Biochemist: Our target is an HTH araC/xylS-type domain-containing protein from Sorangium cellulosum. This family is best known for transcription regulators that grip DNA through helix-turn-helix motifs. The binder is an antibody Fv, and I number each chain sequentially from its first residue.

Target: MDQEGIARSLGMSTRSLQRALKDLGTSFTAQLDEARRGKALDLVRRRDLALQEIAFLLGYVETRHFYRSFRRWTGTTPGEYRRTSVR

Starting design, heavy and light chains: VH: QVQLVQSGAEVKKPGSSVKVSCKASGGTFSNLSVSWVRQAPGQGLEWMGGIFPTYGVTNYAQKFQGRVTITADESTSTAYMELSSLRSEDTAVYYCARRPTLSGSDSGGGGYSFGIWGQGTTVTVSS VL: QSALTQPASVSASPGQSITISCTGTSSDIGDYDLVSWYQQHPGKAPKLLIFDDSNRPSGVSHRFSGSKSGNTASLTISGLQAEDEADYYCSSDGGSFEMVFGTGTKVTVL

Which part of the target are we discussing?

Structural biologist: A helical surface with short connecting loops. Its helices offer greasy residues such as Leu43, Leu51, Phe56 and Leu57, along with Tyr67, Glu53 and the basic Lys39, Arg46 and Arg82. Loops add Arg47 to Ala50 and Tyr60 to Glu62. Every effect I report comes from how a structure prediction model scores the interface, so poses and outcomes alike are computed, not measured. The starting design's pose is too uncertain for its contacts to be trusted.

Biochemist: Take heavy S33T + V57Q, in CDR-H1 and CDR-H2. Would you expect this mutant to destabilise the binder–target complex?

Structural biologist: Yes, the complex is likely destabilised, so the working design stays as it is. Neither version gives contacts I can rely on. One possible reason is that Gln57 puts a polar side chain where Val57 offered a greasy one, but the two mutations aren't separated.

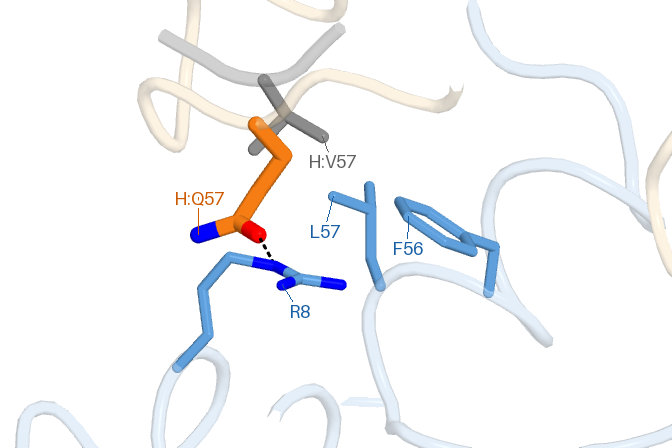
Heavy V57Q near target Arg8, Phe56 and Leu57, with the old side chain in gray, the new one in orange and the target's residues in blue. These views use one predicted model apiece and draw its polar contacts as dashes; a bond that most other predictions lack is treated as absent in the text.

Biochemist: Does heavy G110D + light F97K, one mutation in each chain's third CDR, strengthen the binding of the binder to the target?

Structural biologist: No, predicted binding stays about the same, and neither mutation is kept. Yet contacts now become readable. Heavy Asp110 pairs backbone to backbone with target Leu51, packs against it, and forms salt bridges with Arg82 and Arg83. Light Lys97 rests on Phe56. The acid plausibly suits those arginines, while Lys97 gives up an aromatic ring beside a greasy residue. That might be why the gain doesn't show, though the contacts can't settle it.

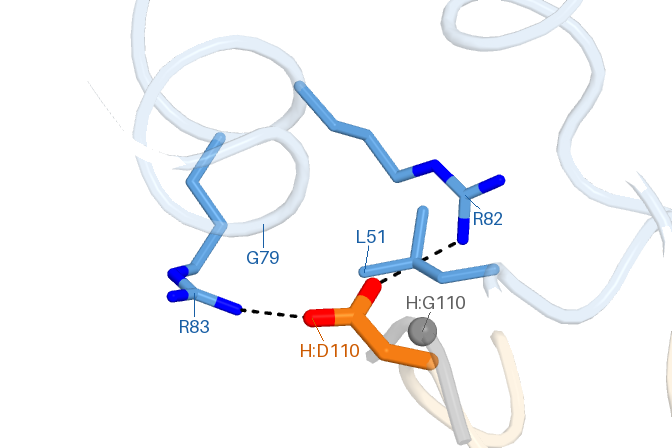
Heavy G110D beside target Leu51, Gly79, Arg82 and Arg83.

Biochemist: I would appreciate it if you could let me know whether heavy G108S + G111H + Y112W with light F97L tends to improve or spoil binding to the target.

Structural biologist: It tends to spoil it, according to the predictions, and the working design is unchanged. No contact is dependable before or after. Three of the mutations add bulk to CDR-H3, two of them at flexible glycines, so the loop may fit less easily. Light Leu97 also loses the phenyl ring, and the mutant can't tell us which change matters most.

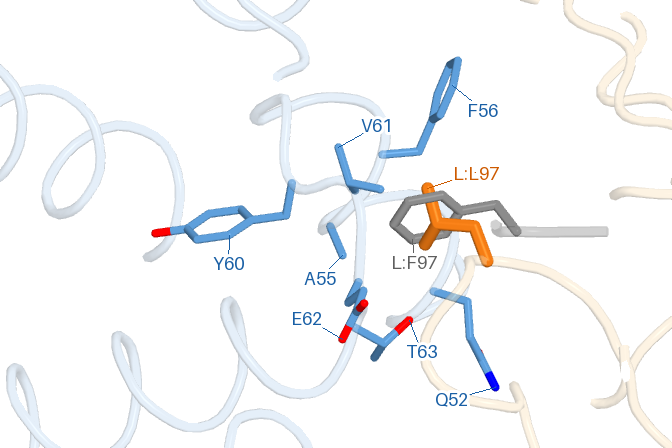
Light F97L with target Gln52, Ala55, Phe56, Tyr60, Val61, Glu62 and Thr63.

Biochemist: Next, heavy G110P + G111S + Y112H with light Y32Q, which sits in CDR-L1. Would you expect it to destabilise the complex?

Structural biologist: Yes, the complex is likely destabilised, and all four mutations are dropped. Again the contacts are too uncertain to compare. Proline is rigid where Gly110 was flexible, which may keep CDR-H3 from adopting a good shape. The two lost tyrosine rings could contribute as well.

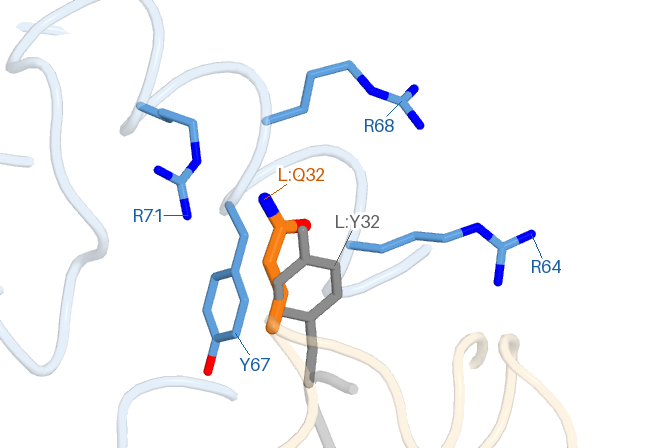
Light Y32Q near target Arg64, Tyr67, Arg68 and Arg71.

Biochemist: Does heavy R99M + light Y32D strengthen binding? Arg99 is near the start of CDR-H3.

Structural biologist: No, binding is predicted to get weaker, and the working design carries on without them. There are no trustworthy contacts on either side of the change. Met99 keeps some length but loses arginine's charge and its ability to hydrogen bond, which may be the cost. Asp32 can't be judged separately here.

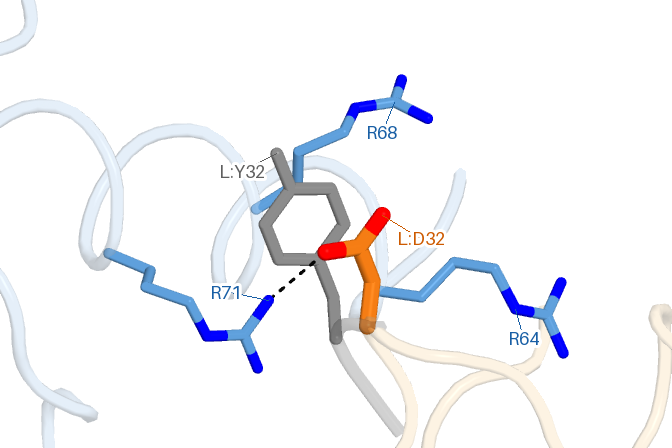
Light Y32D near target Arg64, Arg68 and Arg71, with the old binder laid onto the new pose.

Biochemist: What about heavy N31G + F52G with light D28Y + D93R? Please tell me whether that set tends to improve or spoil binding.

Structural biologist: It tends to spoil it in the model, so none of the four is adopted. The interface can't be read confidently in either version. Gly52 strips a large aromatic side chain from CDR-H2, a plausible loss against a surface rich in leucine and phenylalanine. The other three mutations may share the blame.

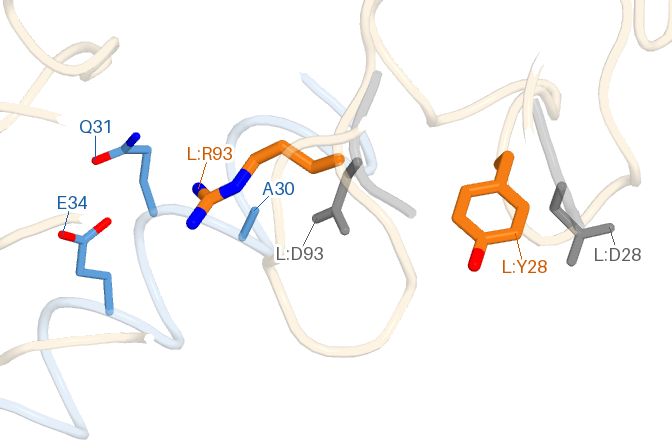
Light D93R and D28Y near target Ala30, Gln31 and Glu34, with the old binder laid onto the new pose.

Biochemist: Would you expect heavy S33D + F52R to destabilise the binder–target complex?

Structural biologist: Yes, the complex is likely destabilised, and Ser33 and Phe52 remain. No contact is placed well enough to compare. Both mutations bring in charge, and Arg52 does so at the cost of an aromatic ring, which probably suits a greasy surface poorly.

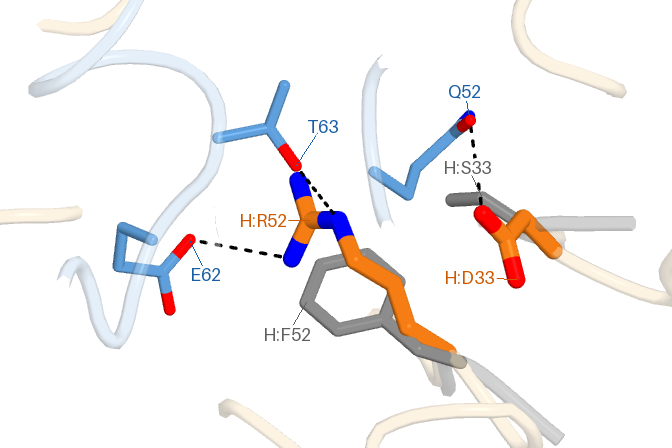
Heavy F52R and S33D near target Gln52, Glu62 and Thr63, with the old binder laid onto the new pose.

Biochemist: Does heavy N59E, in CDR-H2, together with light D28G strengthen binding to the target?

Structural biologist: No, binding gets weaker by prediction, and the working design stands. The contacts don't explain it, being unreliable before and after. Overall charge doesn't help either, since one acid appears as another disappears.

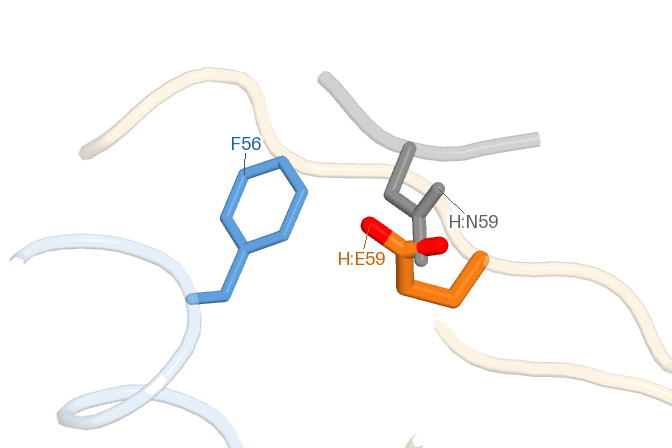
Heavy N59E beside target Phe56.

Biochemist: Now heavy T58D + R99A + S107P + G110Y, one mutation in CDR-H2 and three in CDR-H3. Does this mutant tend to improve or spoil binding?

Structural biologist: It tends to spoil it, as modelled, and nothing is carried forward. Neither pose supports a residue-by-residue comparison. Ala99 removes arginine's long, charged side chain entirely, which may matter as it might have for Met99. Pro107 and Tyr110 also alter the loop, so the cause stays shared.

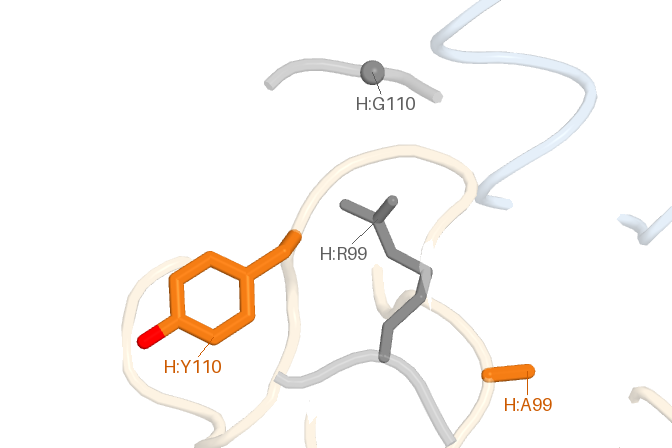
Heavy G110Y and R99A, with the old binder laid onto the new pose and no target residue close enough to be drawn.

Biochemist: Would heavy L32P + S107E + Y112G with light F97K destabilise the complex, in your view?

Structural biologist: Yes, the complex is likely destabilised, so the working design keeps its original residues. Contacts are unresolved throughout. Pro32 may stiffen CDR-H1 unhelpfully, and Gly112 gives up a whole aromatic side chain. Light Lys97 left the prediction level when paired with heavy Asp110, so I wouldn't blame it alone.

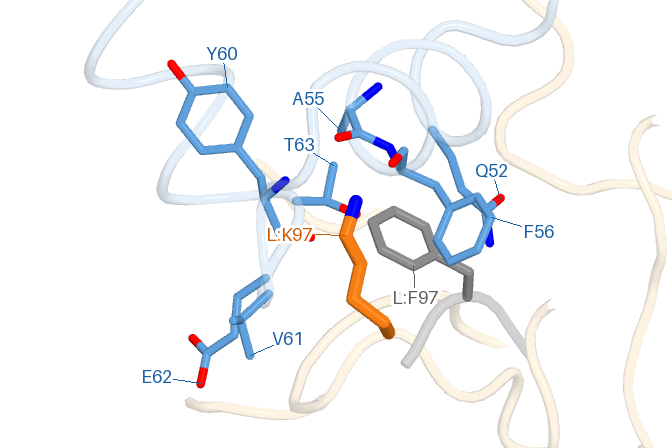
Light F97K with target Gln52, Ala55, Phe56, Tyr60, Val61, Glu62 and Thr63.

Biochemist: Does heavy L32Y + G111D strengthen the binding of the binder to the target?

Structural biologist: No, binding is expected to get weaker, and both mutations are set aside. No reliable contact is gained or lost. Asp111 might have been attractive near a basic surface, but replacing glycine also costs flexibility, and that may outweigh the charge. Tyr32 adds bulk in CDR-H1, with an effect we can't isolate.

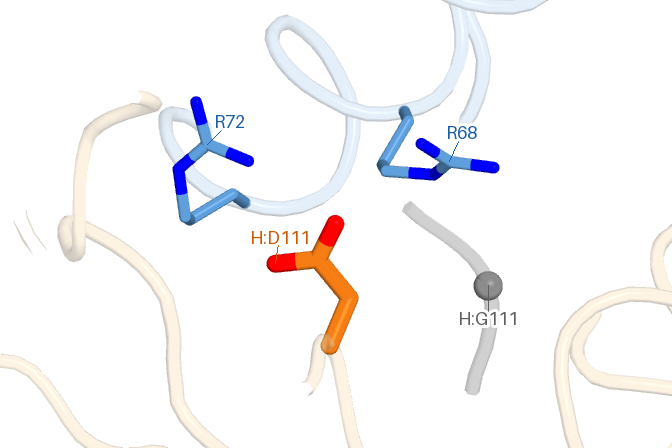
Heavy G111D near target Arg68 and Arg72, with the old binder laid onto the new pose.

Biochemist: I'd like to know whether light Y32H + D93E tends to improve or spoil binding.

Structural biologist: It tends to spoil it, the predictions suggest, and the working design doesn't change. Both are fairly modest swaps: a smaller ring in CDR-L1 and a slightly longer acid in CDR-L3. With no dependable contacts in either version, the result has no clear structural explanation.

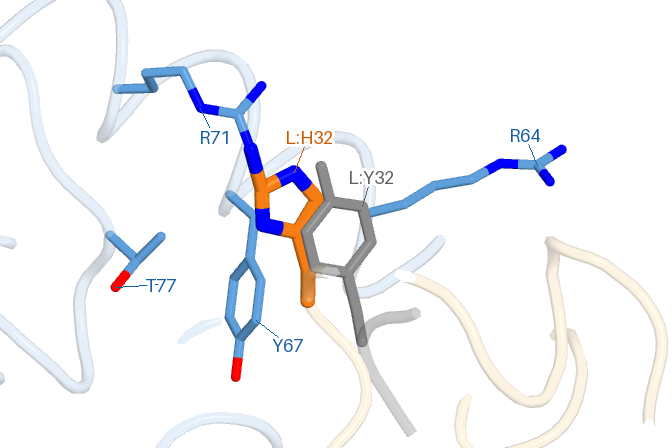
Light Y32H near target Arg64, Tyr67, Arg71 and Thr77.

Biochemist: Consider heavy L32N + D106G + G110N with light M99H. Would you expect this one to destabilise the complex?

Structural biologist: No, the complex is likely stabilised, and all four mutations enter the working design. The pose is now readable. Heavy Asn110 pairs backbone to backbone with target Leu51, packs on it, and hydrogen bonds to Arg82. A small polar side chain plausibly suits that spot. Heavy Asn32 only grazes Asp48, while heavy Gly106 and light His99 have no lasting contact with the target. Asn110 therefore has the clearest role, but the gain belongs to the set.

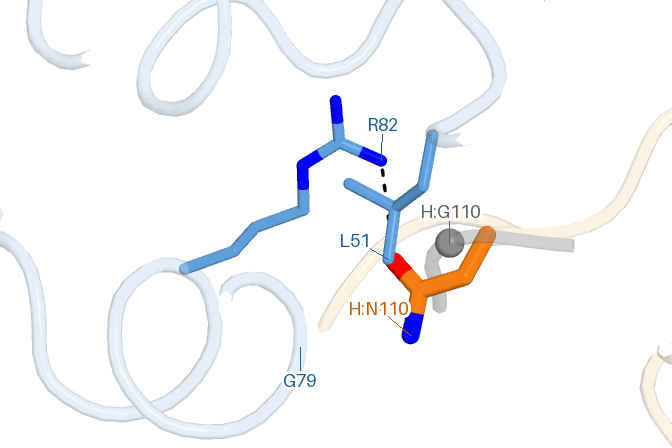
Heavy G110N beside target Leu51, Gly79 and Arg82.

Biochemist: With that design as the new reference, does heavy R99H + light Y32F strengthen binding?

Structural biologist: No, predicted binding gets much weaker, and both mutations are rejected. In the working design, heavy Arg99 uses its side chain to hydrogen bond to the backbone of Asp48 and packs on Leu49 and Ala50, despite having the like-charged Arg82 nearby. Light Tyr32 packs on Arg64 and Tyr67. The mutant keeps none of this with confidence. His99 is shorter than arginine and probably can't replace its reach, though Phe32 may contribute.

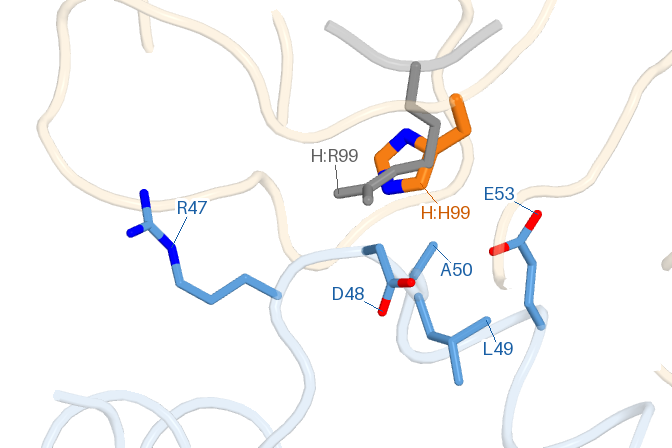
Heavy R99H with target Arg47, Asp48, Leu49, Ala50 and Glu53.

Biochemist: And light Y32W + D93K + G95Y + F97V, all in the light chain? Does it tend to improve or spoil binding?

Structural biologist: It tends to spoil it badly, by prediction, so the working design holds. There, light Phe97 nestles among Gln52, Ala55, Phe56, Tyr60, Val61, Glu62 and Thr63. Light Asp93 packs on Gln52 and bonds to it through its own backbone, Gly95 pairs backbone to backbone with Thr63, and Tyr32 covers Arg64 and Tyr67. All these contacts become uncertain. Val97 is probably too small to fill phenylalanine's place, but four changes at once prevent a firm assignment.

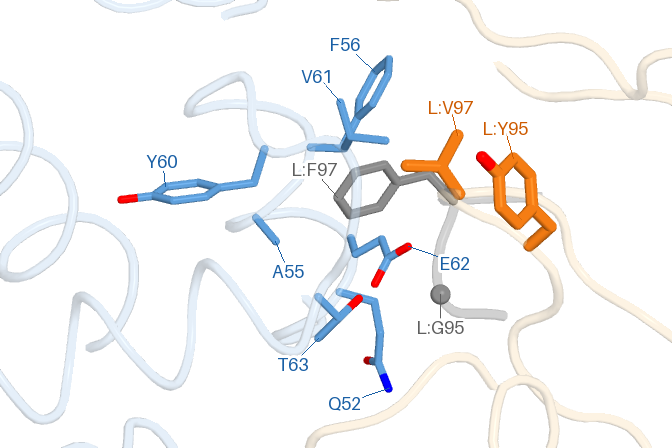
Light F97V and G95Y with target Gln52, Ala55, Phe56, Tyr60, Val61, Glu62 and Thr63.

Biochemist: Would heavy Y55R + T58H with light G94P + S96K destabilise the complex?

Structural biologist: Yes, the complex is likely destabilised, and the four mutations go no further. Heavy Tyr55 had packed on target Leu57. The other three positions made only marginal contacts: heavy Thr58 with Phe56, light Gly94 with Gln52 and Thr63, and light Ser96 with Val61. None survives with confidence. Arg55 likely swaps a good aromatic partner for a charge beside leucine, although the light-chain changes may also hurt.

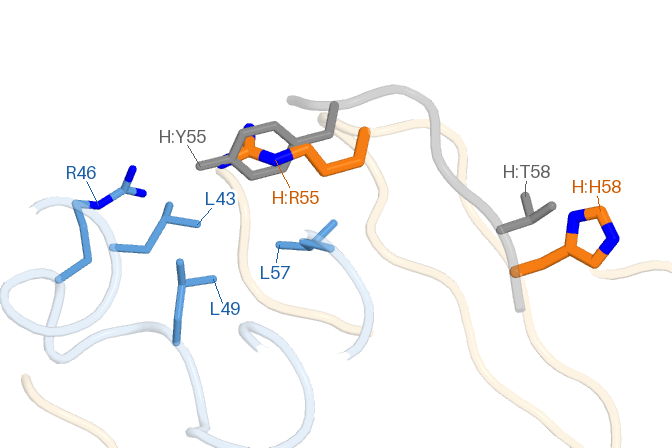
Heavy Y55R and T58H near target Leu43, Arg46, Leu49 and Leu57.

Biochemist: Does heavy Y112L + light Y32D strengthen the binding of the binder to the target?

Structural biologist: Yes, it strengthens predicted binding by a large margin, and both mutations join the working design. Oddly, the direct contacts shrink. Heavy Tyr112 packed on Ala50 and Glu53, whereas Leu112 only skims them. Light Asp32 keeps Tyr67 but no longer packs on Arg64. Elsewhere, heavy Arg99 gains a side-chain hydrogen bond to the backbone of Arg47 and heavy Leu102 packs on Arg47, while heavy Val57 loses Phe56. Perhaps Leu112, still greasy but less bulky, lets CDR-H3 settle better. The pair isn't separated, and Asp32 earlier appeared in a weaker mutant alongside Met99.

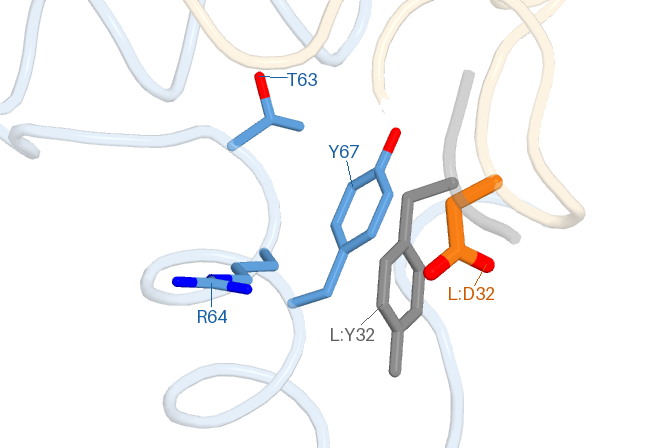
Light Y32D near target Thr63, Arg64 and Tyr67.

Biochemist: From this updated design, please tell me whether heavy F52Y + N59S + G109I + G111S tends to improve or spoil binding.

Structural biologist: It tends to spoil it severely in the predictions, so the working design is left alone. Heavy Phe52 had packed on Leu49, Glu53, Phe56 and Leu57, and heavy Asn59 on Phe56. Glycines 109 and 111 came only marginally close to Arg82 and Ala50. No contact remains dependable. Tyr52 keeps the ring but adds a polar hydroxyl in a mostly greasy setting, a plausible cost; Ile109 and Ser111 also replace flexible glycines.

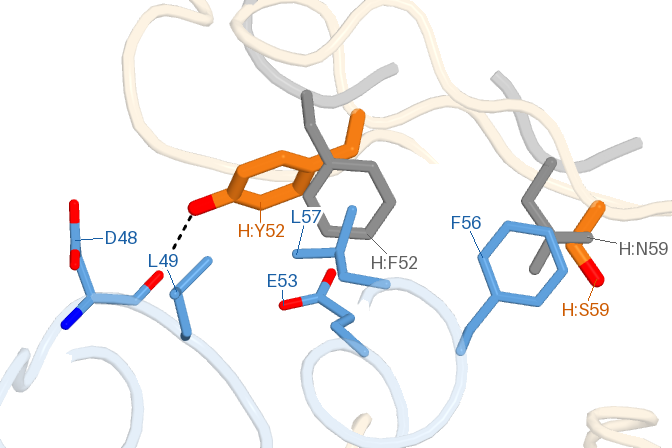
Heavy F52Y and N59S with target Asp48, Leu49, Glu53, Phe56 and Leu57.

Biochemist: So which design comes out on top, and what does it teach us?

Structural biologist: The best is the working design that includes heavy Y112L + light Y32D. Relative to the start, it carries heavy L32N, D106G, G110N and Y112L, plus light Y32D and M99H. It is predicted to be far better than the start, with a moderately confident interface.

Final design, heavy and light chains: VH: QVQLVQSGAEVKKPGSSVKVSCKASGGTFSNNSVSWVRQAPGQGLEWMGGIFPTYGVTNYAQKFQGRVTITADESTSTAYMELSSLRSEDTAVYYCARRPTLSGSGSGGNGLSFGIWGQGTTVTVSS VL: QSALTQPASVSASPGQSITISCTGTSSDIGDDDLVSWYQQHPGKAPKLLIFDDSNRPSGVSHRFSGSKSGNTASLTISGLQAEDEADYYCSSDGGSFEHVFGTGTKVTVL

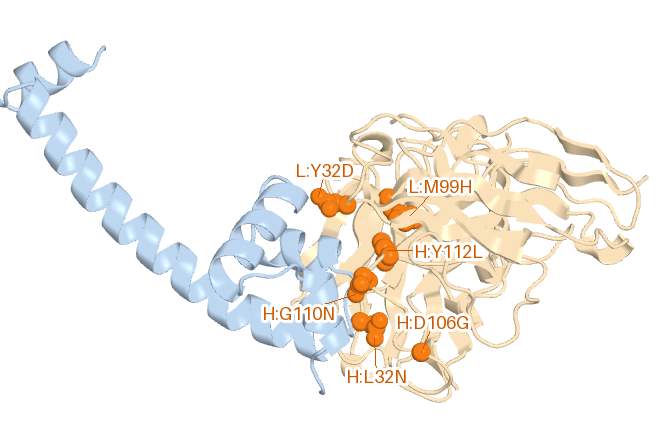
The whole final complex, with the target in pale blue, the binder in pale orange and the side chains that differ from the start as orange spheres.

Biochemist: What, then, does this target want from a binder?

Structural biologist: The predictions favor aromatic side chains over its greasy helical surface. Heavy Phe52 and Tyr55 cover Leu57, with Phe52 also reaching Leu49 and Phe56, and light Phe97 fills the area from Gln52 to Thr63. No replacement at these three positions gives a predicted gain. Heavy Arg99 should stay long and able to hydrogen bond, since its side chain holds the backbone of Arg47 and Asp48; Met, Ala and His all appear in weaker mutants.

At heavy position 110, a small polar residue looks best. Asn belongs to an improving set and Asp to a neutral one, while Pro and Tyr appear in losing sets. Heavy Leu112 and light Asp32 are favored as a pair, not as proven individual gains. Heavy Ser33, which hydrogen bonds to Glu53, and heavy Asn59, on Phe56, are also best kept.

As for what to avoid, the predictions disfavor sets that replace heavy Gly111, put proline in the CDR loops, or exchange light Asp93 for Lys or Arg near this arginine-rich target. Most of these mutations were combined with others, so treat them as cautions, not rules. Whether the final design truly binds remains unknown.